The target is a DUF6875 domain-containing protein from Streptomyces.

Target sequence: MPSGHGAATTSACPHIAMGEAPATAETGNVGTGSTRATAAARATDLAGGADGEARSGATPADDAARTEAVVRGWLESYIAQPHEELGRNGPVCPFVAPALKAGTLILRSRLGMAHTDAHGVRAVVRDMVHDFRSQRWPQANPTMRTLLLVLPDLPPAGWPLLDAAQAECKRELARAGLMLGQFHPACPEPAARNPRFPVSRSPVPVLALRNMAVHDVLFLHQDSAFFAEYRRLFGSRHERGVVADPLLRSTYRNALARHAPSPSSTESRPTNGETA

Starting minibinder sequence: SLDDLSDDERRALMARYQDFIRAYVRRHPEEFLDLSADDVLDEIAEDFFGGDEEARELFKRFIRKRFGDDDGFEYELQDYLSQFLIDVLLDRR

None of these binders was made or tested, and all structures and binding effects are computed predictions.

## Step 1: Tyr75 and Tyr80

The first step put aspartate in place of Tyr75 and phenylalanine in place of Tyr80, both in the binder's fourth helix. Tyr75 lay against the target's Pro142 and Arg237 and hydrogen-bonded to the Met212 backbone, while Tyr80 touched Val242 and Ala244.

The variant was predicted to bind less tightly than the starting design, which remained the running best. Asp75 kept only Pro142, and Phe80 only Val242. The shorter reach of aspartate and the missing hydroxyl at 80 could each have contributed.

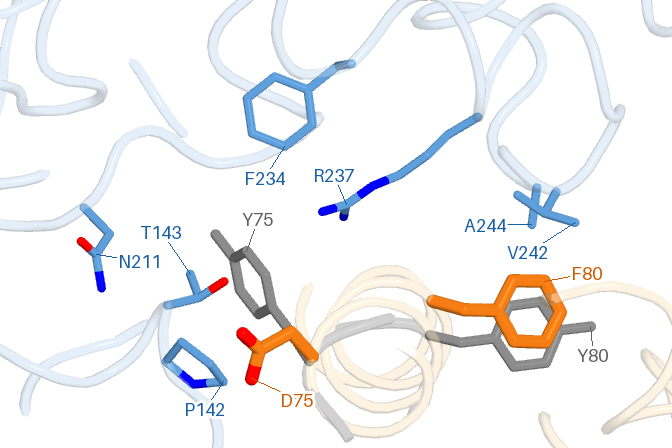
Aspartate at 75 and phenylalanine at 80 near the target's Pro142, Arg237, Val242 and Ala244, with old side chains gray, new ones orange and target residues blue. The close-ups each come from a single predicted structure, whose polar contacts are dashed; the text follows the consensus of the predictions, so the two can differ.

## Step 2: Phe67 and Leu89

Next came alanine in place of Phe67, in the third helix, and methionine in place of Leu89, in the fourth. Phe67 rested on the target's Val242, and Leu89 on Pro94 and Pro98.

What the pair did, basically, was reduce predicted binding sharply. The variant could not be placed reliably on the target. Removing a large hydrophobic ring is a plausible cause, but the more flexible methionine may share the blame.

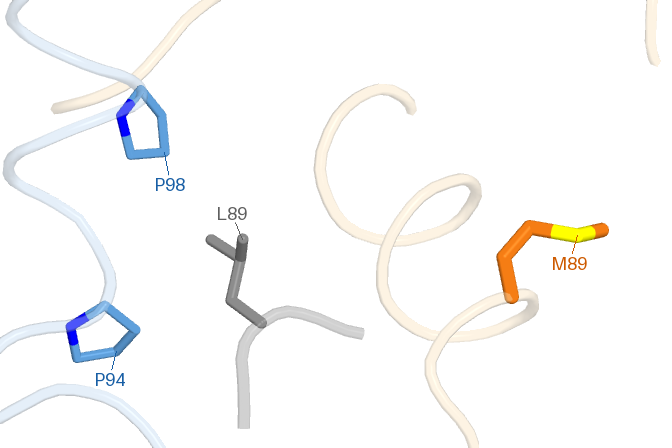
Methionine at 89 beside the target's Pro94 and Pro98, with the variant laid onto the earlier pose.

## Step 3: Glu76

This step tried glutamine in place of Glu76, a fourth-helix residue that leaned on the target's Arg237 and formed a salt bridge with Arg240.

Carrying glutamine, the binder had a far weaker predicted interaction than the running best, and no dependable binding position emerged. Glutamine is about the size of glutamate but neutral, which suggests that the negative charge mattered beside these arginines.

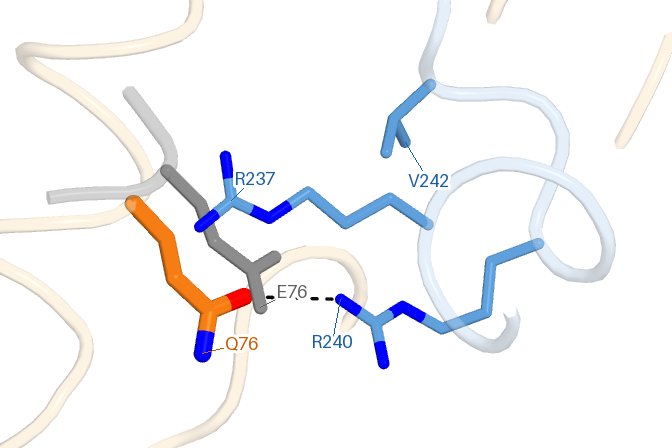
Glutamine at 76 with the target's Arg237, Arg240 and Val242.

## Step 4: Asp34 and Ile86

Threonine went in place of Asp34, a loop residue that grazed the target's Lys101 and Ala102, and lysine in place of Ile86, which sat in the fourth helix against the target's Met18, Pro94 and Phe95.

The predicted effect on binding was unfavorable. Thr34 stayed peripheral. Lys86 kept Phe95 and formed a salt bridge with the target's Asp245, but lost Met18 and Pro94. The binder's Arg92 lost its own bridge to Asp245, and its Leu85 shifted from Pro98 to Phe95. Hydrophobic packing was probably given up merely to trade one salt bridge for another, though neither replacement was tried alone.

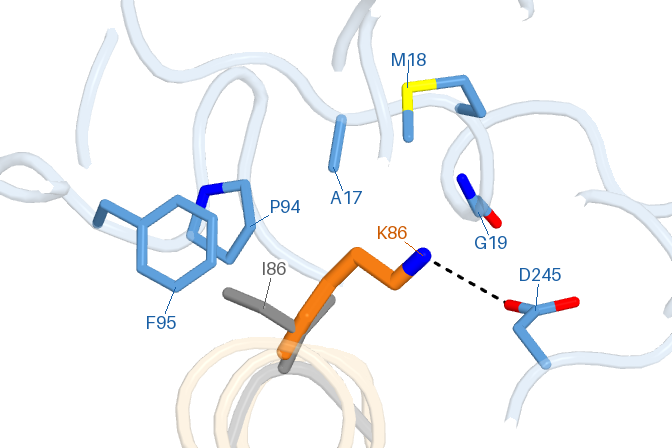
Lysine at 86 among the target's Met18, Pro94, Phe95 and Asp245.

## Step 5: Gln83

Consider glutamate in place of Gln83, in the fourth helix. The glutamine touched the target's Val214 and Ala244 and hydrogen-bonded to the backbone of Ala244 and Asp245.

This replacement improved predicted binding, and the variant became the running best. Glu83 kept those contacts and added Val243, although the binder's Leu33 let go of Met144. A carboxylate is a strong acceptor for backbone NH groups, which may have outweighed the like charge of nearby Asp245.

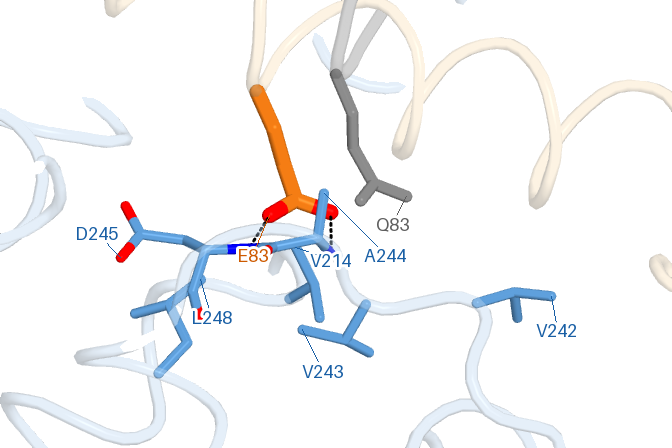
Glutamate at 83 with the target's Val214 and the stretch from Val242 to Asp245.

## Step 6: Met14

With Glu83 carried forward, phenylalanine went in place of Met14, a first-helix residue that only brushed the target's Gly241.

The modelled complex was much less favorable than that of the running best, and its arrangement was uncertain. So faint a contact does not explain the loss. Met14 may instead support the binder's own fold.

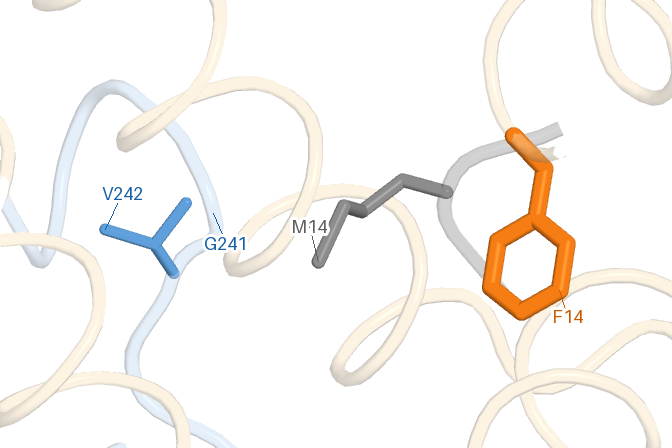
Phenylalanine at 14 near the target's Gly241 and Val242, with the variant laid onto the earlier pose.

## Step 7: Met14 and Phe67

Here phenylalanine in place of Met14 was paired with methionine in place of Phe67. The old residues skimmed the target's Gly241 and rested on Val242, respectively.

Together they cut predicted binding steeply, leaving no trustworthy model of the complex. Since Phe14 had done the same alone, this showed only that Met67 did not rescue it.

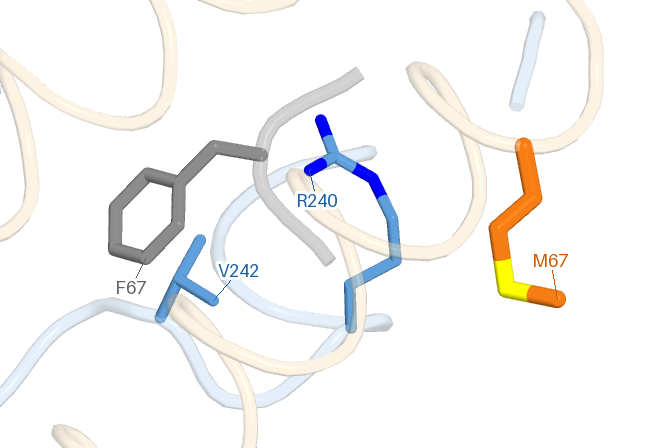
Methionine at 67 near the target's Arg240 and Val242, with the variant laid onto the earlier pose.

## Step 8: Arg92

The next replacement was glutamine in place of Arg92, at the end of the fourth helix. The arginine had touched the target's Gly19 and paired with Asp245 in the starting design, but had no consistent partner in the running best.

With glutamine, the expected interaction was weaker, despite a new backbone-to-backbone hydrogen bond with the target's Gly90. The contacts do not account for this, though a positive charge might help from a distance where the binder's Glu83 and Asp87 approach Asp245.

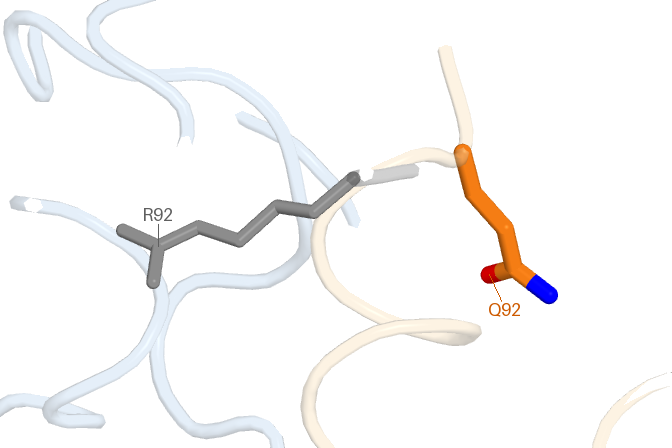
Glutamine at 92, with the old binder laid onto the new pose and no target residue close enough to draw.

## Step 9: Met14 and Leu33

This step combined alanine in place of Met14, which lay lightly against the target's Gly241, with lysine in place of Leu33, a loop residue resting on Pro98.

The computed effect was strongly unfavorable, and the binder found no convincing position. Lysine may have suited a nonpolar spot near the target's Lys101 poorly. Alternatively, position 14 may tolerate a smaller side chain as badly as a bulkier one.

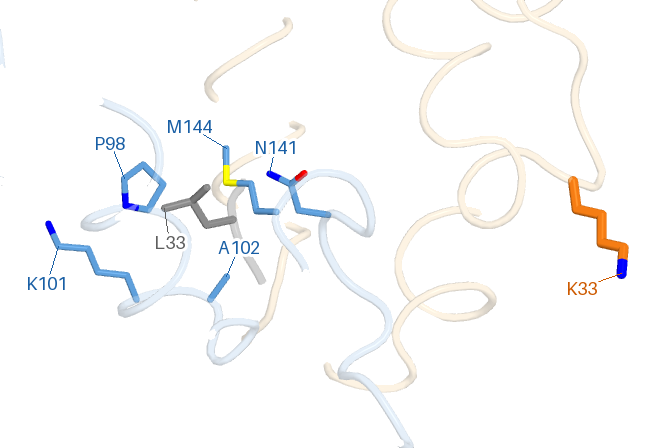
Lysine at 33 near the target's Pro98, Lys101 and Met144, with the variant laid onto the earlier pose.

## Step 10: Glu74 and Phe84

Consider aspartate in place of Glu74 and methionine in place of Phe84, both in the fourth helix. Glu74 just reached the target's Gln139 and Ala140, and Phe84 lay against Ala244.

The pair worsened predicted binding. Asp74 had no lasting contact, while Met84 still met Ala244. Elsewhere, the binder's Glu83 gained His215 and its Glu76 stopped leaning on Arg237. The helix may have settled differently, through either replacement or both.

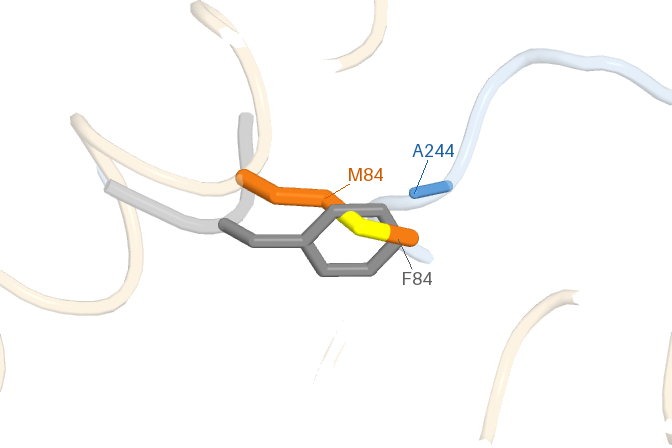
Methionine at 84 beside the target's Ala244.

## Step 11: Arg93

Leucine went in place of Arg93, the binder's last residue, which had no regular contact with the target.

The variant was predicted to bind less tightly than the running best. Leu93 found no stable partner either, so contacts offer no explanation. As at 92, the loss of positive charge might have mattered.

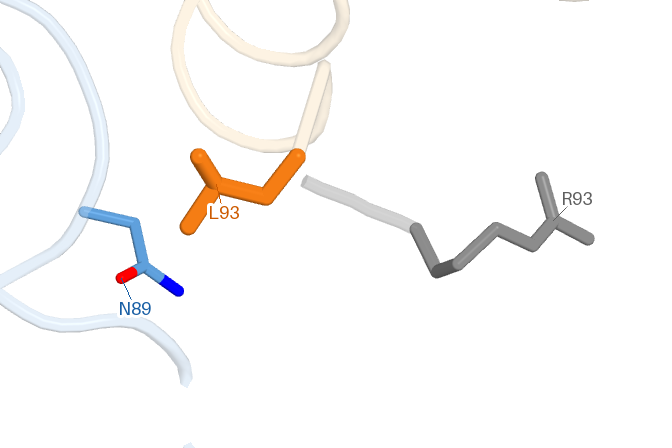
Leucine at 93 near the target's Asn89, with the old binder laid onto the new pose.

## Step 12: Gln78 and Ser82

This step put methionine in place of Gln78 and threonine in place of Ser82, one turn apart on the fourth helix. Gln78 pressed against the target's Asn141, and Ser82 hydrogen-bonded to it.

What these replacements did was boost predicted binding, and both joined Glu83 in the running best. Met78 still lay against Asn141, while Thr82 kept the hydrogen bond and also reached Met144. Threonine adds a methyl group without giving up the hydroxyl, a plausible benefit here, but methionine may deserve some or all of the credit.

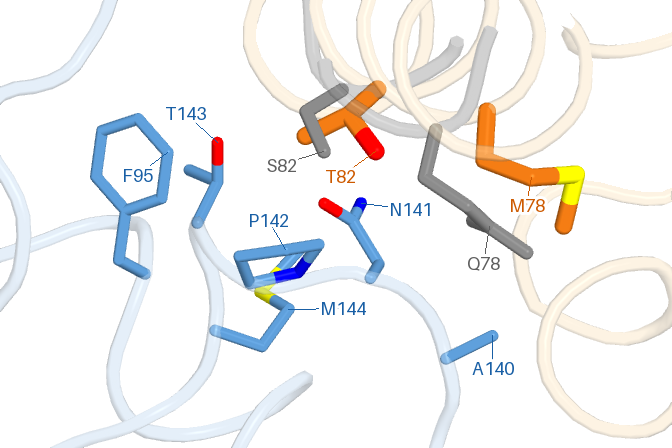
Methionine at 78 and threonine at 82 with the target's Phe95, Asn141 and Met144.

## Step 13: Phe67

Next was tyrosine in place of Phe67, the third-helix ring that rested on the target's Val242.

Carrying tyrosine, the binder had a much weaker predicted interaction and could not be positioned with any certainty. The only addition was a hydroxyl, so the site may be both snug and nonpolar. That would also fit the alanine and methionine variants, although those had other changes.

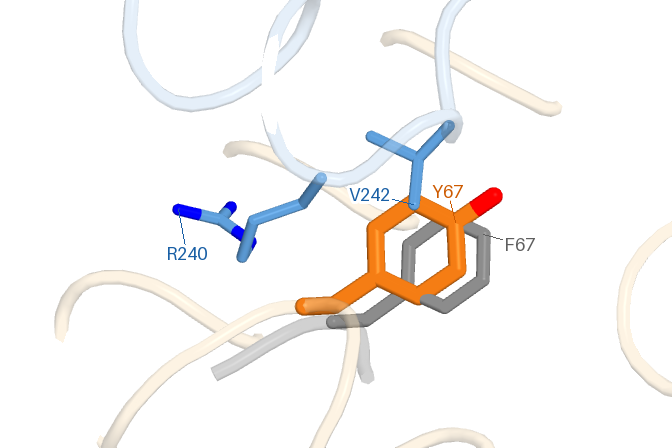
Tyrosine at 67 near the target's Arg240 and Val242.

## Step 14: Glu30 and Phe48

Aspartate went in place of Glu30, a loop residue salt-bridged to the target's Lys101, and lysine in place of Phe48, a second-helix residue with no persistent target contact.

The predicted effect was about neutral, so the running best was retained. Asp30 preserved the salt bridge and Lys48 stayed clear of the target, suggesting that either acid can serve Lys101.

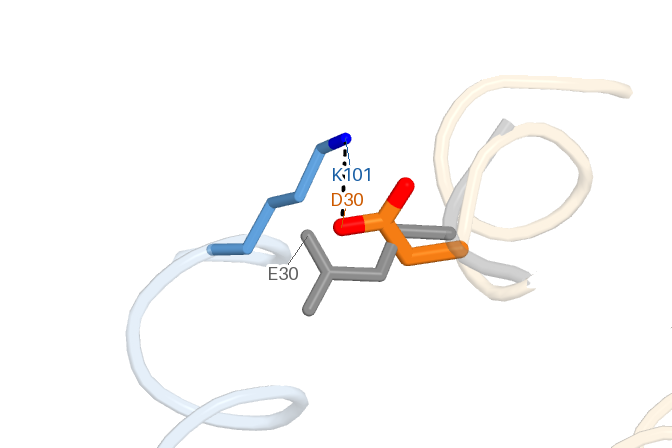
Aspartate at 30 beside the target's Lys101.

## What the target wants

The best design overall came from step 12. It carried Met78, Thr82 and Glu83, and was predicted to bind far better than the starting design.

Final sequence: SLDDLSDDERRALMARYQDFIRAYVRRHPEEFLDLSADDVLDEIAEDFFGGDEEARELFKRFIRKRFGDDDGFEYELMDYLTEFLIDVLLDRR

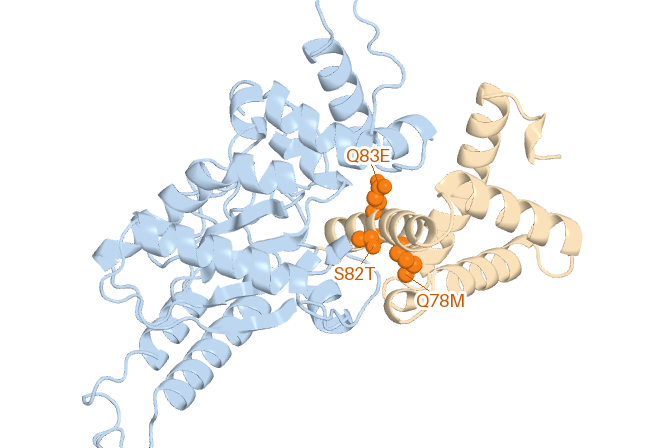
The final complex, with the target pale blue, the binder pale orange and the side chains that differ from the start as orange spheres.

The predictions favor an interface carried mainly by the binder's fourth helix, with acids at key points. Glu76 and Asp79 pair with the target's Arg240 and Arg237, and Glu83 hydrogen-bonds to the backbone of Ala244 and Asp245. From a loop, an acid at 30 meets Lys101.

Around these, the models favor nonpolar packing. The binder's Leu33, Leu85, Ile86, Leu89 and Leu90 cover the target's Pro94, Phe95 and Pro98, while Phe67, Tyr80 and Phe84 cover Val242 to Ala244. Tyr75 rests on Pro142, and Met78 with Thr82 suits the surface around Asn141 and Met144.

The predictions argue most clearly against neutralizing Glu76, adding a hydroxyl to Phe67 or putting phenylalanine at 14. They also discourage removing the arginines at 92 and 93, despite their lack of lasting contacts. Lysine at 33 or 86 and aspartate at 75 look risky too, though each was seen only alongside another replacement.